Designing a nanobody against a bacterial VRR-NUC domain-containing protein

Target sequence: MRERDIQALIKQYLQLKGWFVVKIHQSLGSYRGIADLYALKDGEHVWIEVKTPKGRTSKYQERFKEEIESHGGRYIVARGIEDLQKAGL

Starting nanobody, numbered sequentially like the target: QVQLQESGGGLVQSGGSLRLSCAASRNVLKNNPMGWYRQAPGNQRELVASIFSGDLTYYVDSVKGRFTISRDIAENTVYLQMNSLNPEDTAVYYCKGVFTIGGGDRHYWGKGTQVTVSS

The two are predicted to dock like this:
């Protein structure tokens, strides 16, 4: 399953669970390493990096994760719905 | 606007089967996510079965292998086949969909149908 298919699956699952989900399109002006999805529900904010089973986070993605978490934000790496469920989503 | 209507609930003995239906009032099922929630008294609603674009499905562990979600696009209907029912499956079952309408994603719920499993 390609990363884009996993991303669509994760977005639709979160939508069914009541989240407002925004797909982040990376461009020249984007923060380097920004996550693939942003989700919001009842004031809770979650950044979600989507990976295939074999995919690894880049140095830039790890930097973005650190920035989010050091500011009290929530960041999840997800390879499928099970990862979201383990994170309580 | 979209309306979702569940049917097929009722009383069944433990070990029995039921098939729930969720009819949509418009042709909105293609490529949009649909799911079945359930709510037992005193509990929060729980999403137990989902169907996504490409007819990919997902189930919580407690129903996996016993419940099957499916849909018929031509009939605008989503189904939940429930086999090997036990008393812990007793709940009101709700159909939910998220449909893109007018440029935005809108959340729609059915009214619910009661499923009661006797021991």
């Amino acid at each position: 399953m390609r990363e884009r298919d996993i991303q669509a699956l994760i977005k639709q699952y979160l939508q069914l669970k009541g989240w407002f989900v925004v797909k982040i399109h990376q461009s020249l002006g984007s923060y380097r390493g920004i996550a693939d999805l942003y989700a919001l529900k009842d004031g809770e904010h979650v950044w979600i990096e989507v990976k295939t089973p074999k995919g690894r986070t880049s140095k830039y993605q790890e930097r973005f994760k650190e920035e989010i978490e050091s500011h009290g934000g929530r960041y999840i790496v997800a390879r499928g719905i099970e990862d979201l469920q383990k994170a309580g989503l | 606007q979209v309306q979702l209507q569940e049917s097929g609930g009722g009383l069944v003995q433990s070990g029995g089967s039921l098939r729930l239906s969720c009819a949509a009032s418009r042709n909105v099922l293609k490529n949009n996510p649909m799911g079945w929630y359930r709510q037992a008294p005193g509990n929060q609603r729980e999403l137990v079965a989902s169907i996504f674009s490409g007819d990919l499905t997902y189930y919580v562990d407690s129903v996996k292998g016993r419940f099957t979600i499916s849909r018929d696009i031509a009939e605008n209907t989503v189904y939940l086949q429930m086999n090997s029912l036990n008393p812990e499956d007793t709940a009101v079952y709700y159909c939910k969909g998220v449909f893109t309408i007018g440029g935005g994603d809108r959340h729609y719920w059915g009214k619910g149908t009661q499923v009661t499993v006797s021991s």

All structures and binding effects described here come from computed models of the complex, not from measurements.

What happens with P to L at position 33, F to L at 52, K to V at 96 and H to Q at 107? Binder P33 rests on target Q12 and L16, and F52 on target L9, Q12, Y13, L16 and I81. Binder K96 hydrogen-bonds to the target's L16 backbone, while H107 touches target Q15 and G18. The predicted effect is strongly negative. No reliable binding arrangement emerges, and no single swap can be blamed.

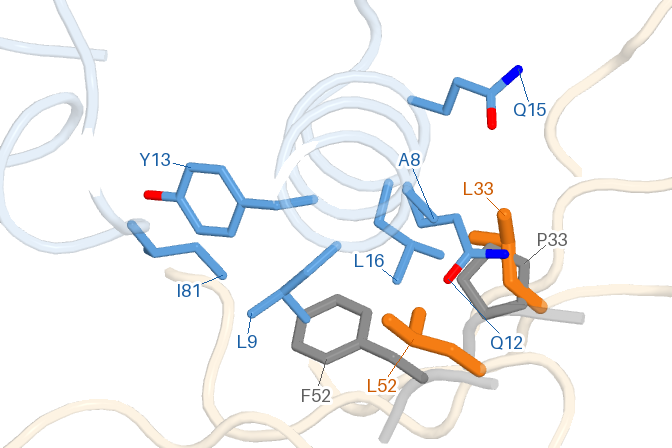
F to L at 52 and P to L at 33 near target L9, Q12, Y13 and L16, with old side chains gray, new ones orange and target residues blue. In every panel, a dashed line is a polar contact in that particular model; some don't hold up in repeat predictions, and the text doesn't count them.

How about P to F at position 33, Y to N at 58 and V to A at 98? Binder P33 meets target Q12 and L16, Y58 touches target I81 and hydrogen-bonds to Q85, and V98 covers target Q15 and L16. The modelled interface deteriorates sharply. Its geometry is uncertain, though a ring at 33 may be too bulky.

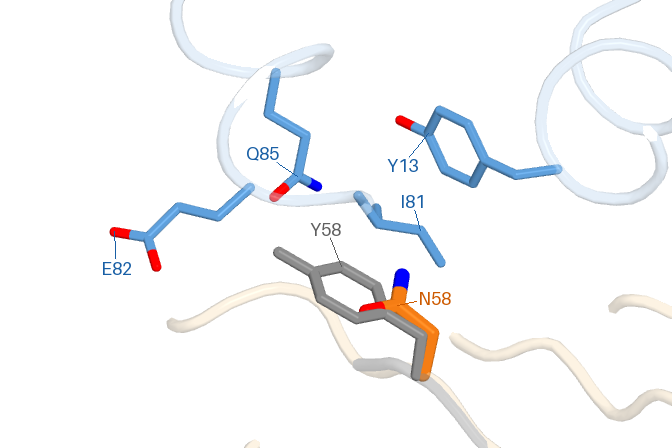
Y to N at 58, overlaid on the earlier pose, with target Y13, I81 and Q85.

What follows from G to N at position 35 with F to L at 52? Binder G35 grazes target L16, and F52 spans the hydrophobic patch beside it. The pair is predicted to diminish binding greatly. The mutant has no dependable placement, perhaps because a side chain at 35 crowds target L16.

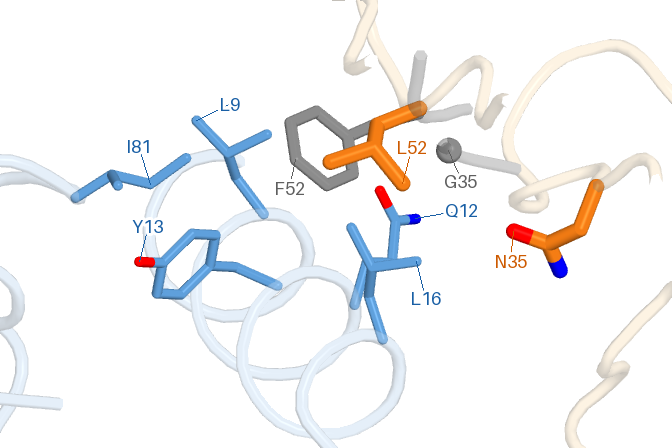
F to L at 52 and G to N at 35, with target L9, Y13 and L16.

Suppose we combine N to P at position 31, P to H at 33, F to W at 52 and S to N at 53? All these binder residues meet target Q12, with N31 and S53 making backbone hydrogen bonds. The modelled interaction gets much weaker. No trustworthy complex forms, possibly because larger rings at 33 and 52 cannot fit against the target helix.

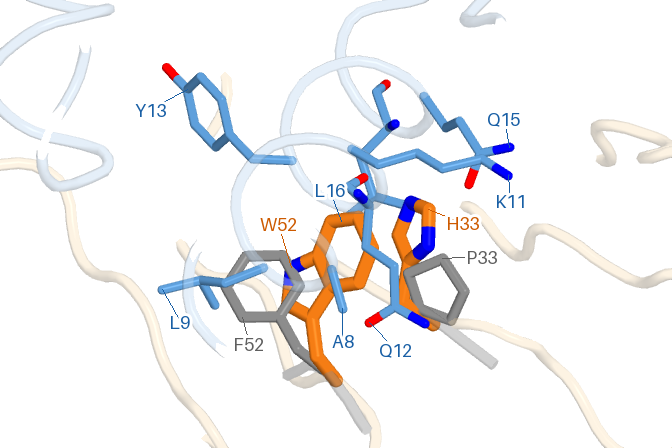
F to W at 52 and P to H at 33, overlaid on the earlier pose, with target Q12, Y13 and L16.

What of G to Y at position 35, S to G at 53 and Y to S at 58? The original residues lie by target L16, Q12 and Q85, respectively. The predicted effect is heavily negative. The binder's placement is unresolved, and filling the space at 35 is again a suspect.

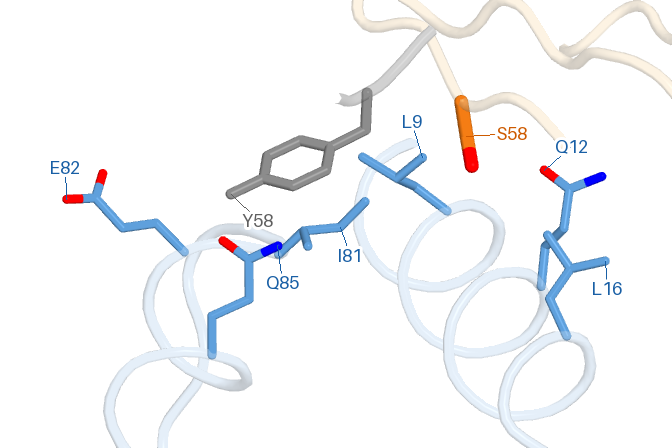
Y to S at 58, with target I81, E82 and Q85.

Where do P to L at position 33, L to G at 56 and H to N at 107 lead? Binder P33 touches target Q12 and L16, L56 covers target M1 and L9, and H107 meets target Q15 and G18. The modelled interface deteriorates badly. Binder L33 keeps proline's partners, but G56 and N107 lose theirs, and binder Y37 loses its hydrogen bond to the target's L16 backbone. Stripping contacts from both edges probably contributes.

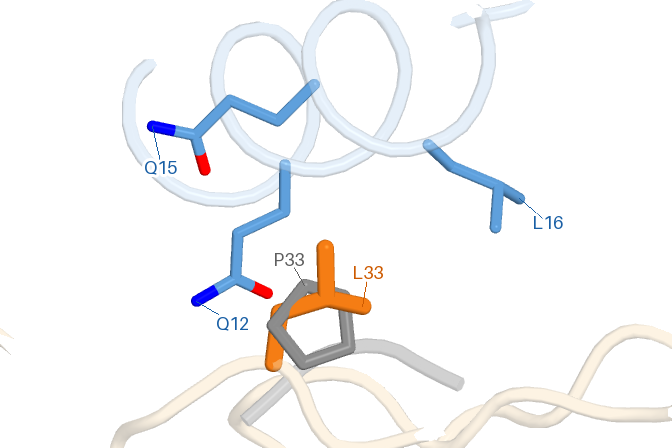
P to L at 33, with target Q12, Q15 and L16.

How does the binder take P to I at position 33 and S to R at 53? Both original residues contact target Q12, and P33 also meets L16. This mutant is predicted to diminish binding. Binder I33 adds target Q15 and R53 leans on Q12, but binder N31 loses its hydrogen bond, F52 leaves target L16 and V98 leaves Q15. The added bulk may displace its neighbors.

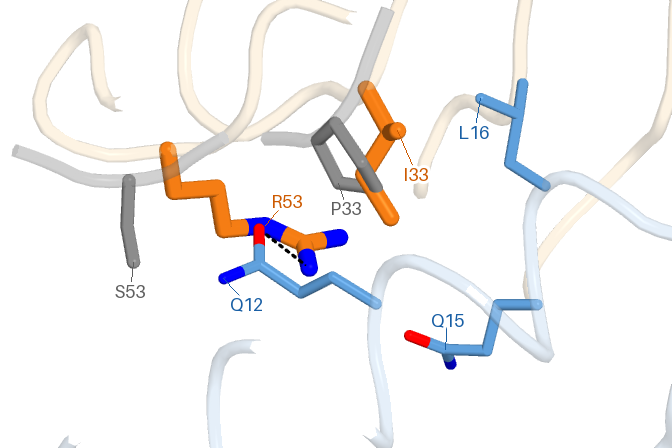
P to I at 33 and S to R at 53, with target Q12, Q15 and L16.

And P to E at position 33, M to L at 34, Y to W at 58 and V to Y at 98? Binder P33, V98 and, marginally, M34 adjoin target L16, while Y58 meets target I81 and Q85. The modelled interaction gets far weaker. No convincing arrangement appears, and charge or bulk beside the leucine could be responsible.

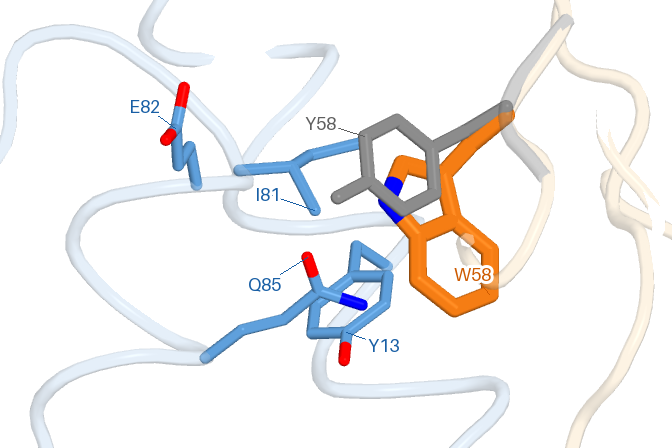
Y to W at 58, overlaid on the earlier pose, with target Y13, I81 and Q85.

What comes of P to A at position 33 with F to L at 52? The original residues share target Q12 and L16. The predicted effect is roughly neutral, so the starting nanobody remains the working design. Binder A33 keeps proline's contacts, while L52 holds target L9, Q12 and Y13 but misses L16 and I81. Hydrogen bonds from binder Y58 and K96 disappear, perhaps offset by a new salt bridge from binder D105 to target K11. Leucine at 52 alone is thus unlikely to explain the earlier collapses.

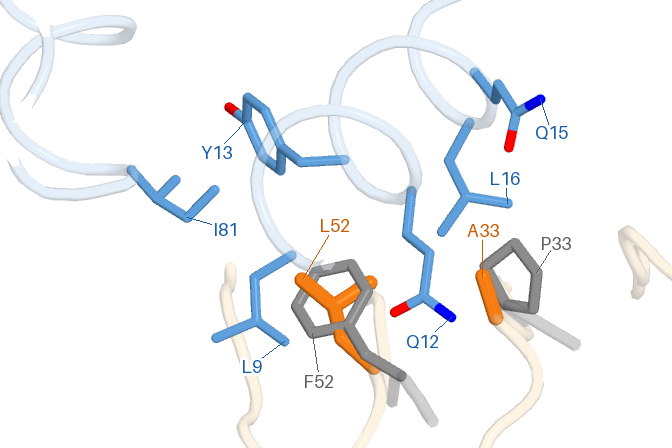
F to L at 52 and P to A at 33, with target L9, Q12, Y13 and L16.

What about S to D at position 50 and K to P at 96? Binder S50 skims target L16, and K96 touches it and hydrogen-bonds to its backbone. The modelled interface deteriorates severely. The binder shifts, with D50 against target L9 and P96 touching L16 without the bond. A carboxylate probably suits this greasy surface poorly, and proline may distort the binder's strand.

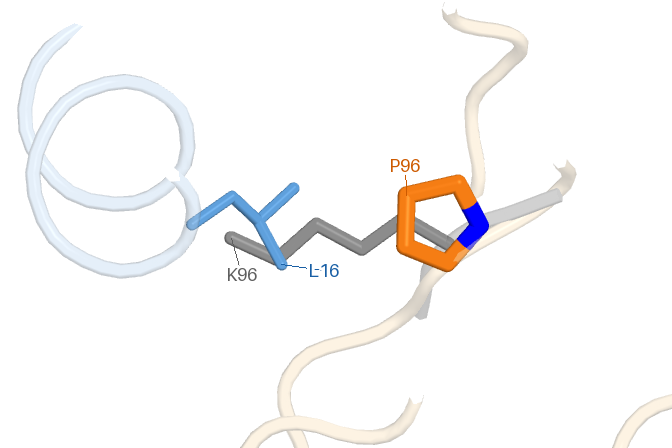
K to P at 96 beside target L16, with the old binder overlaid on the new pose.

Does anything change with M to V at position 34 and G to D at 102? Binder M34 only brushes target L16, and G102 has no stable partner. The predicted effect is positive, and this becomes the working design. The contacts stay as they were and do not explain the gain.

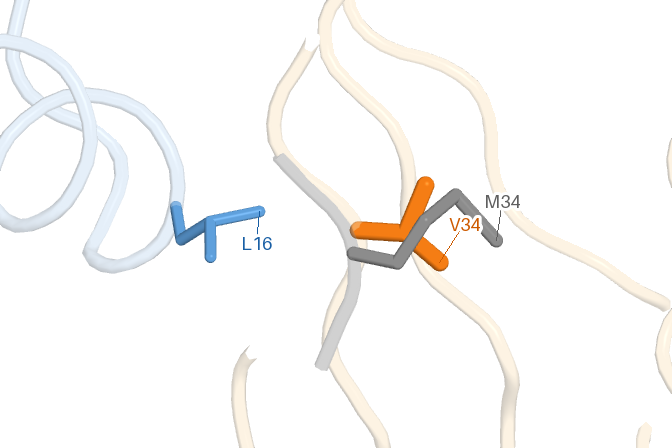
M to V at 34, with target L16.

How do P to A at position 33 and L to I at 56 fare? Binder P33 sits on target Q12 and L16, and L56 on target M1 and L9. The modelled interaction gets weaker. Both replacements keep those partners, binder S53 gains a hydrogen bond to target Q12, and binder L47 loses target K17. These small changes offer no clear cause.

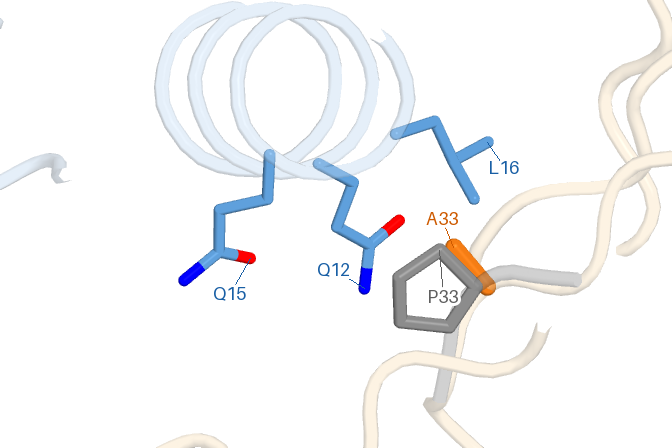
P to A at 33, with target Q12, Q15 and L16.

What if P to A at position 33 comes with S to I at 53 and Y to N at 58? Binder P33 touches target Q12 and L16, S53 makes a backbone hydrogen bond with Q12, and Y58 meets target Y13, I81 and Q85. The combination is predicted to boost binding, and all three swaps enter the working design. Binder I53 keeps the backbone bond and spreads over target A8, L9 and Q12, while N58 still hydrogen-bonds to target Q85. The new hydrophobic cover plausibly outweighs binder K96 and V98 losing target L16, though no swap is isolated.

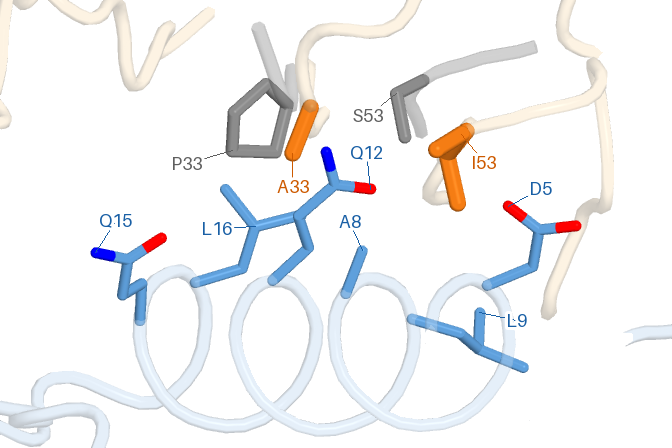
S to I at 53 and P to A at 33, with target A8, L9, Q12 and L16.

What results from V to E at position 34 and G to K at 35? Both original residues lie at the fringe of target L16. The predicted effect is sharply negative. The complex cannot be placed with confidence. Position 34 usually points into a nanobody's core, where charge is costly, and 35 may have no room for a side chain.

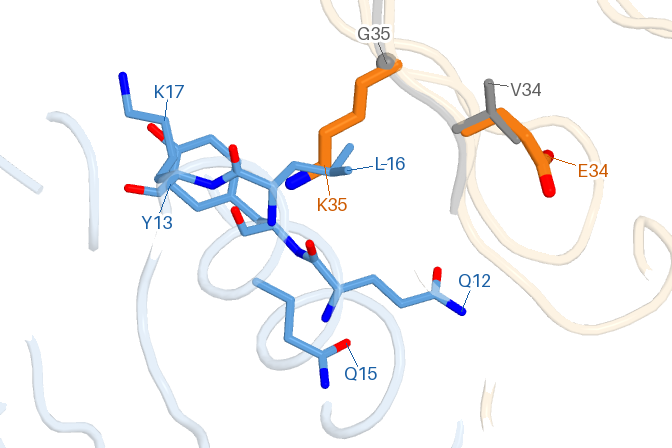
G to K at 35 and V to E at 34, overlaid on the earlier pose, with target Y13, L16 and K17.

How about N to G at position 31, F to M at 52, L to I at 56 and G to R at 104? Binder N31 makes a backbone bond with target Q12, F52 covers the patch from target L9 to I81, L56 touches target M1 and L9, and G104 has no lasting contact. The modelled interface improves, and the working design takes all four swaps. Binder G31 keeps the bond, M52 gives up only target I81, I56 retains just L9, and R104 stays free. Binder Y37 and V98 settle against target L16 as A33 leaves it, and I53 reaches target D5. Flexible methionine may permit a closer fit, but the credit is shared.

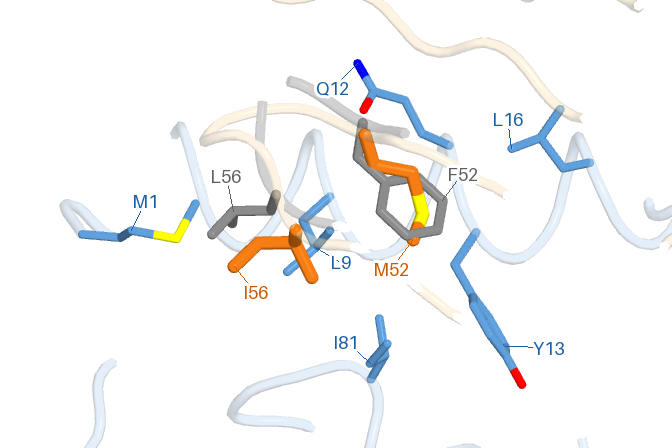
F to M at 52 and L to I at 56, with target M1, L9, Y13, L16 and I81.

What do V to L at position 34 and D to G at 105 do? Binder V34 grazes target L16, while D105 forms a salt bridge with target K11 and a hydrogen bond with Q15. The modelled interaction gets weaker. Binder L34 sits much as valine did, but G105 has no steady partner and I53 loses target D5. The missing polar links are the likeliest cause.

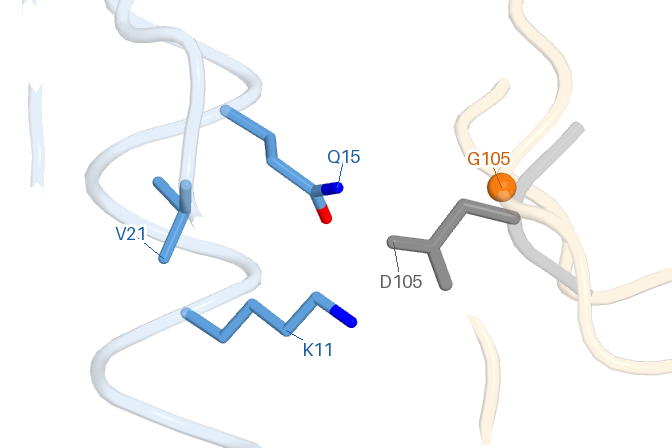
D to G at 105, with target K11, Q15 and V21.

Where do A to L at position 33 and T to S at 57 leave us? Binder A33 rests on target Q12, and T57 lightly touches target I81. The swaps are predicted to diminish binding considerably. Binder L33 still meets Q12 and S57 loses contact, while binder Y37 and M52 both let go of target L16. The larger residue at 33 may wedge the surfaces apart.

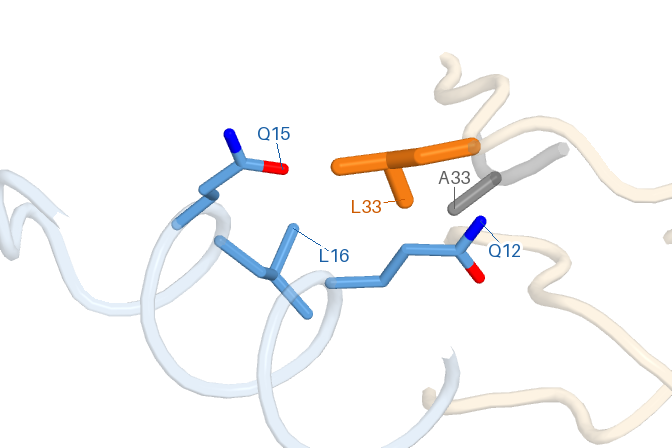
A to L at 33, with target Q12, Q15 and L16.

What happens with I to N at position 53, T to F at 57 and D to S at 105? Binder I53 covers target D5, A8, L9 and Q12, T57 skims target I81, and D105 engages target K11 and Q15. The modelled interface deteriorates greatly. Binder N53 keeps only the backbone bond, F57 finds no partner, and S105 holds Q15 without the salt bridge. Losing hydrophobic cover and charge pairing together probably accounts for much of this.

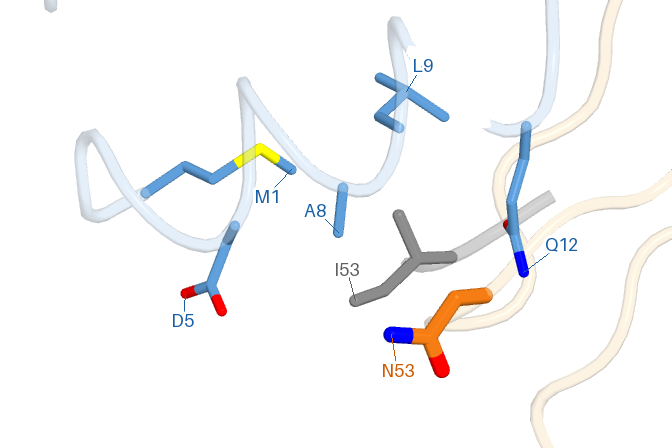
I to N at 53, with target D5, A8, L9 and Q12.

The best design overall is the working design that gained methionine at 52, with a confidently modelled interface and far stronger predicted binding than the start: QVQLQESGGGLVQSGGSLRLSCAASRNVLKGNAVGWYRQAPGNQRELVASIMIGDITNYVDSVKGRFTISRDIAENTVYLQMNSLNPEDTAVYYCKGVFTIDGRDRHYWGKGTQVTVSS

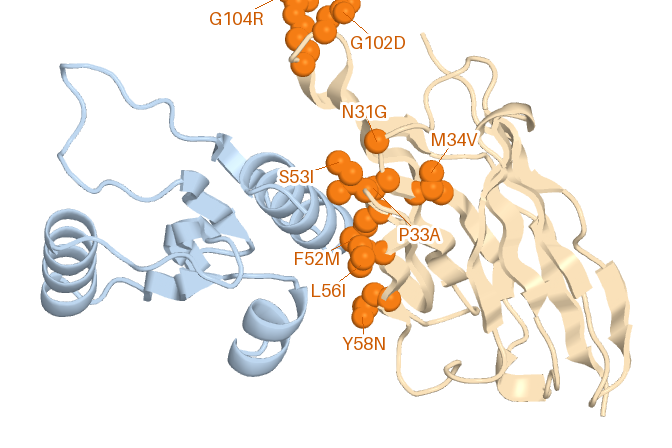
The final complex, with the target pale blue, the binder pale orange and side chains that differ from the start as orange spheres.

The predictions favor hydrophobic cover along the target helix bearing A8, L9, Q12, Y13 and L16. Binder positions 52, 53 and 56 supply it with methionine and isoleucines, while Y37, L47 and V98 surround target L16. Polar links complete the interface: the binder backbone at 31 and 53 to target Q12, binder Y37 to the target's L16 backbone, an acid at 105 to target K11 and Q15, and a hydrogen-bonding side chain at 58 to target Q85.

They also favor keeping binder position 33 small, 34 hydrophobic and 35 as glycine. Avoid bulk at 33, charge beside the target's leucines, and removing the side chain at 56 or the acid at 105. Because swaps always came in groups, these preferences remain inferences from the modelled combinations.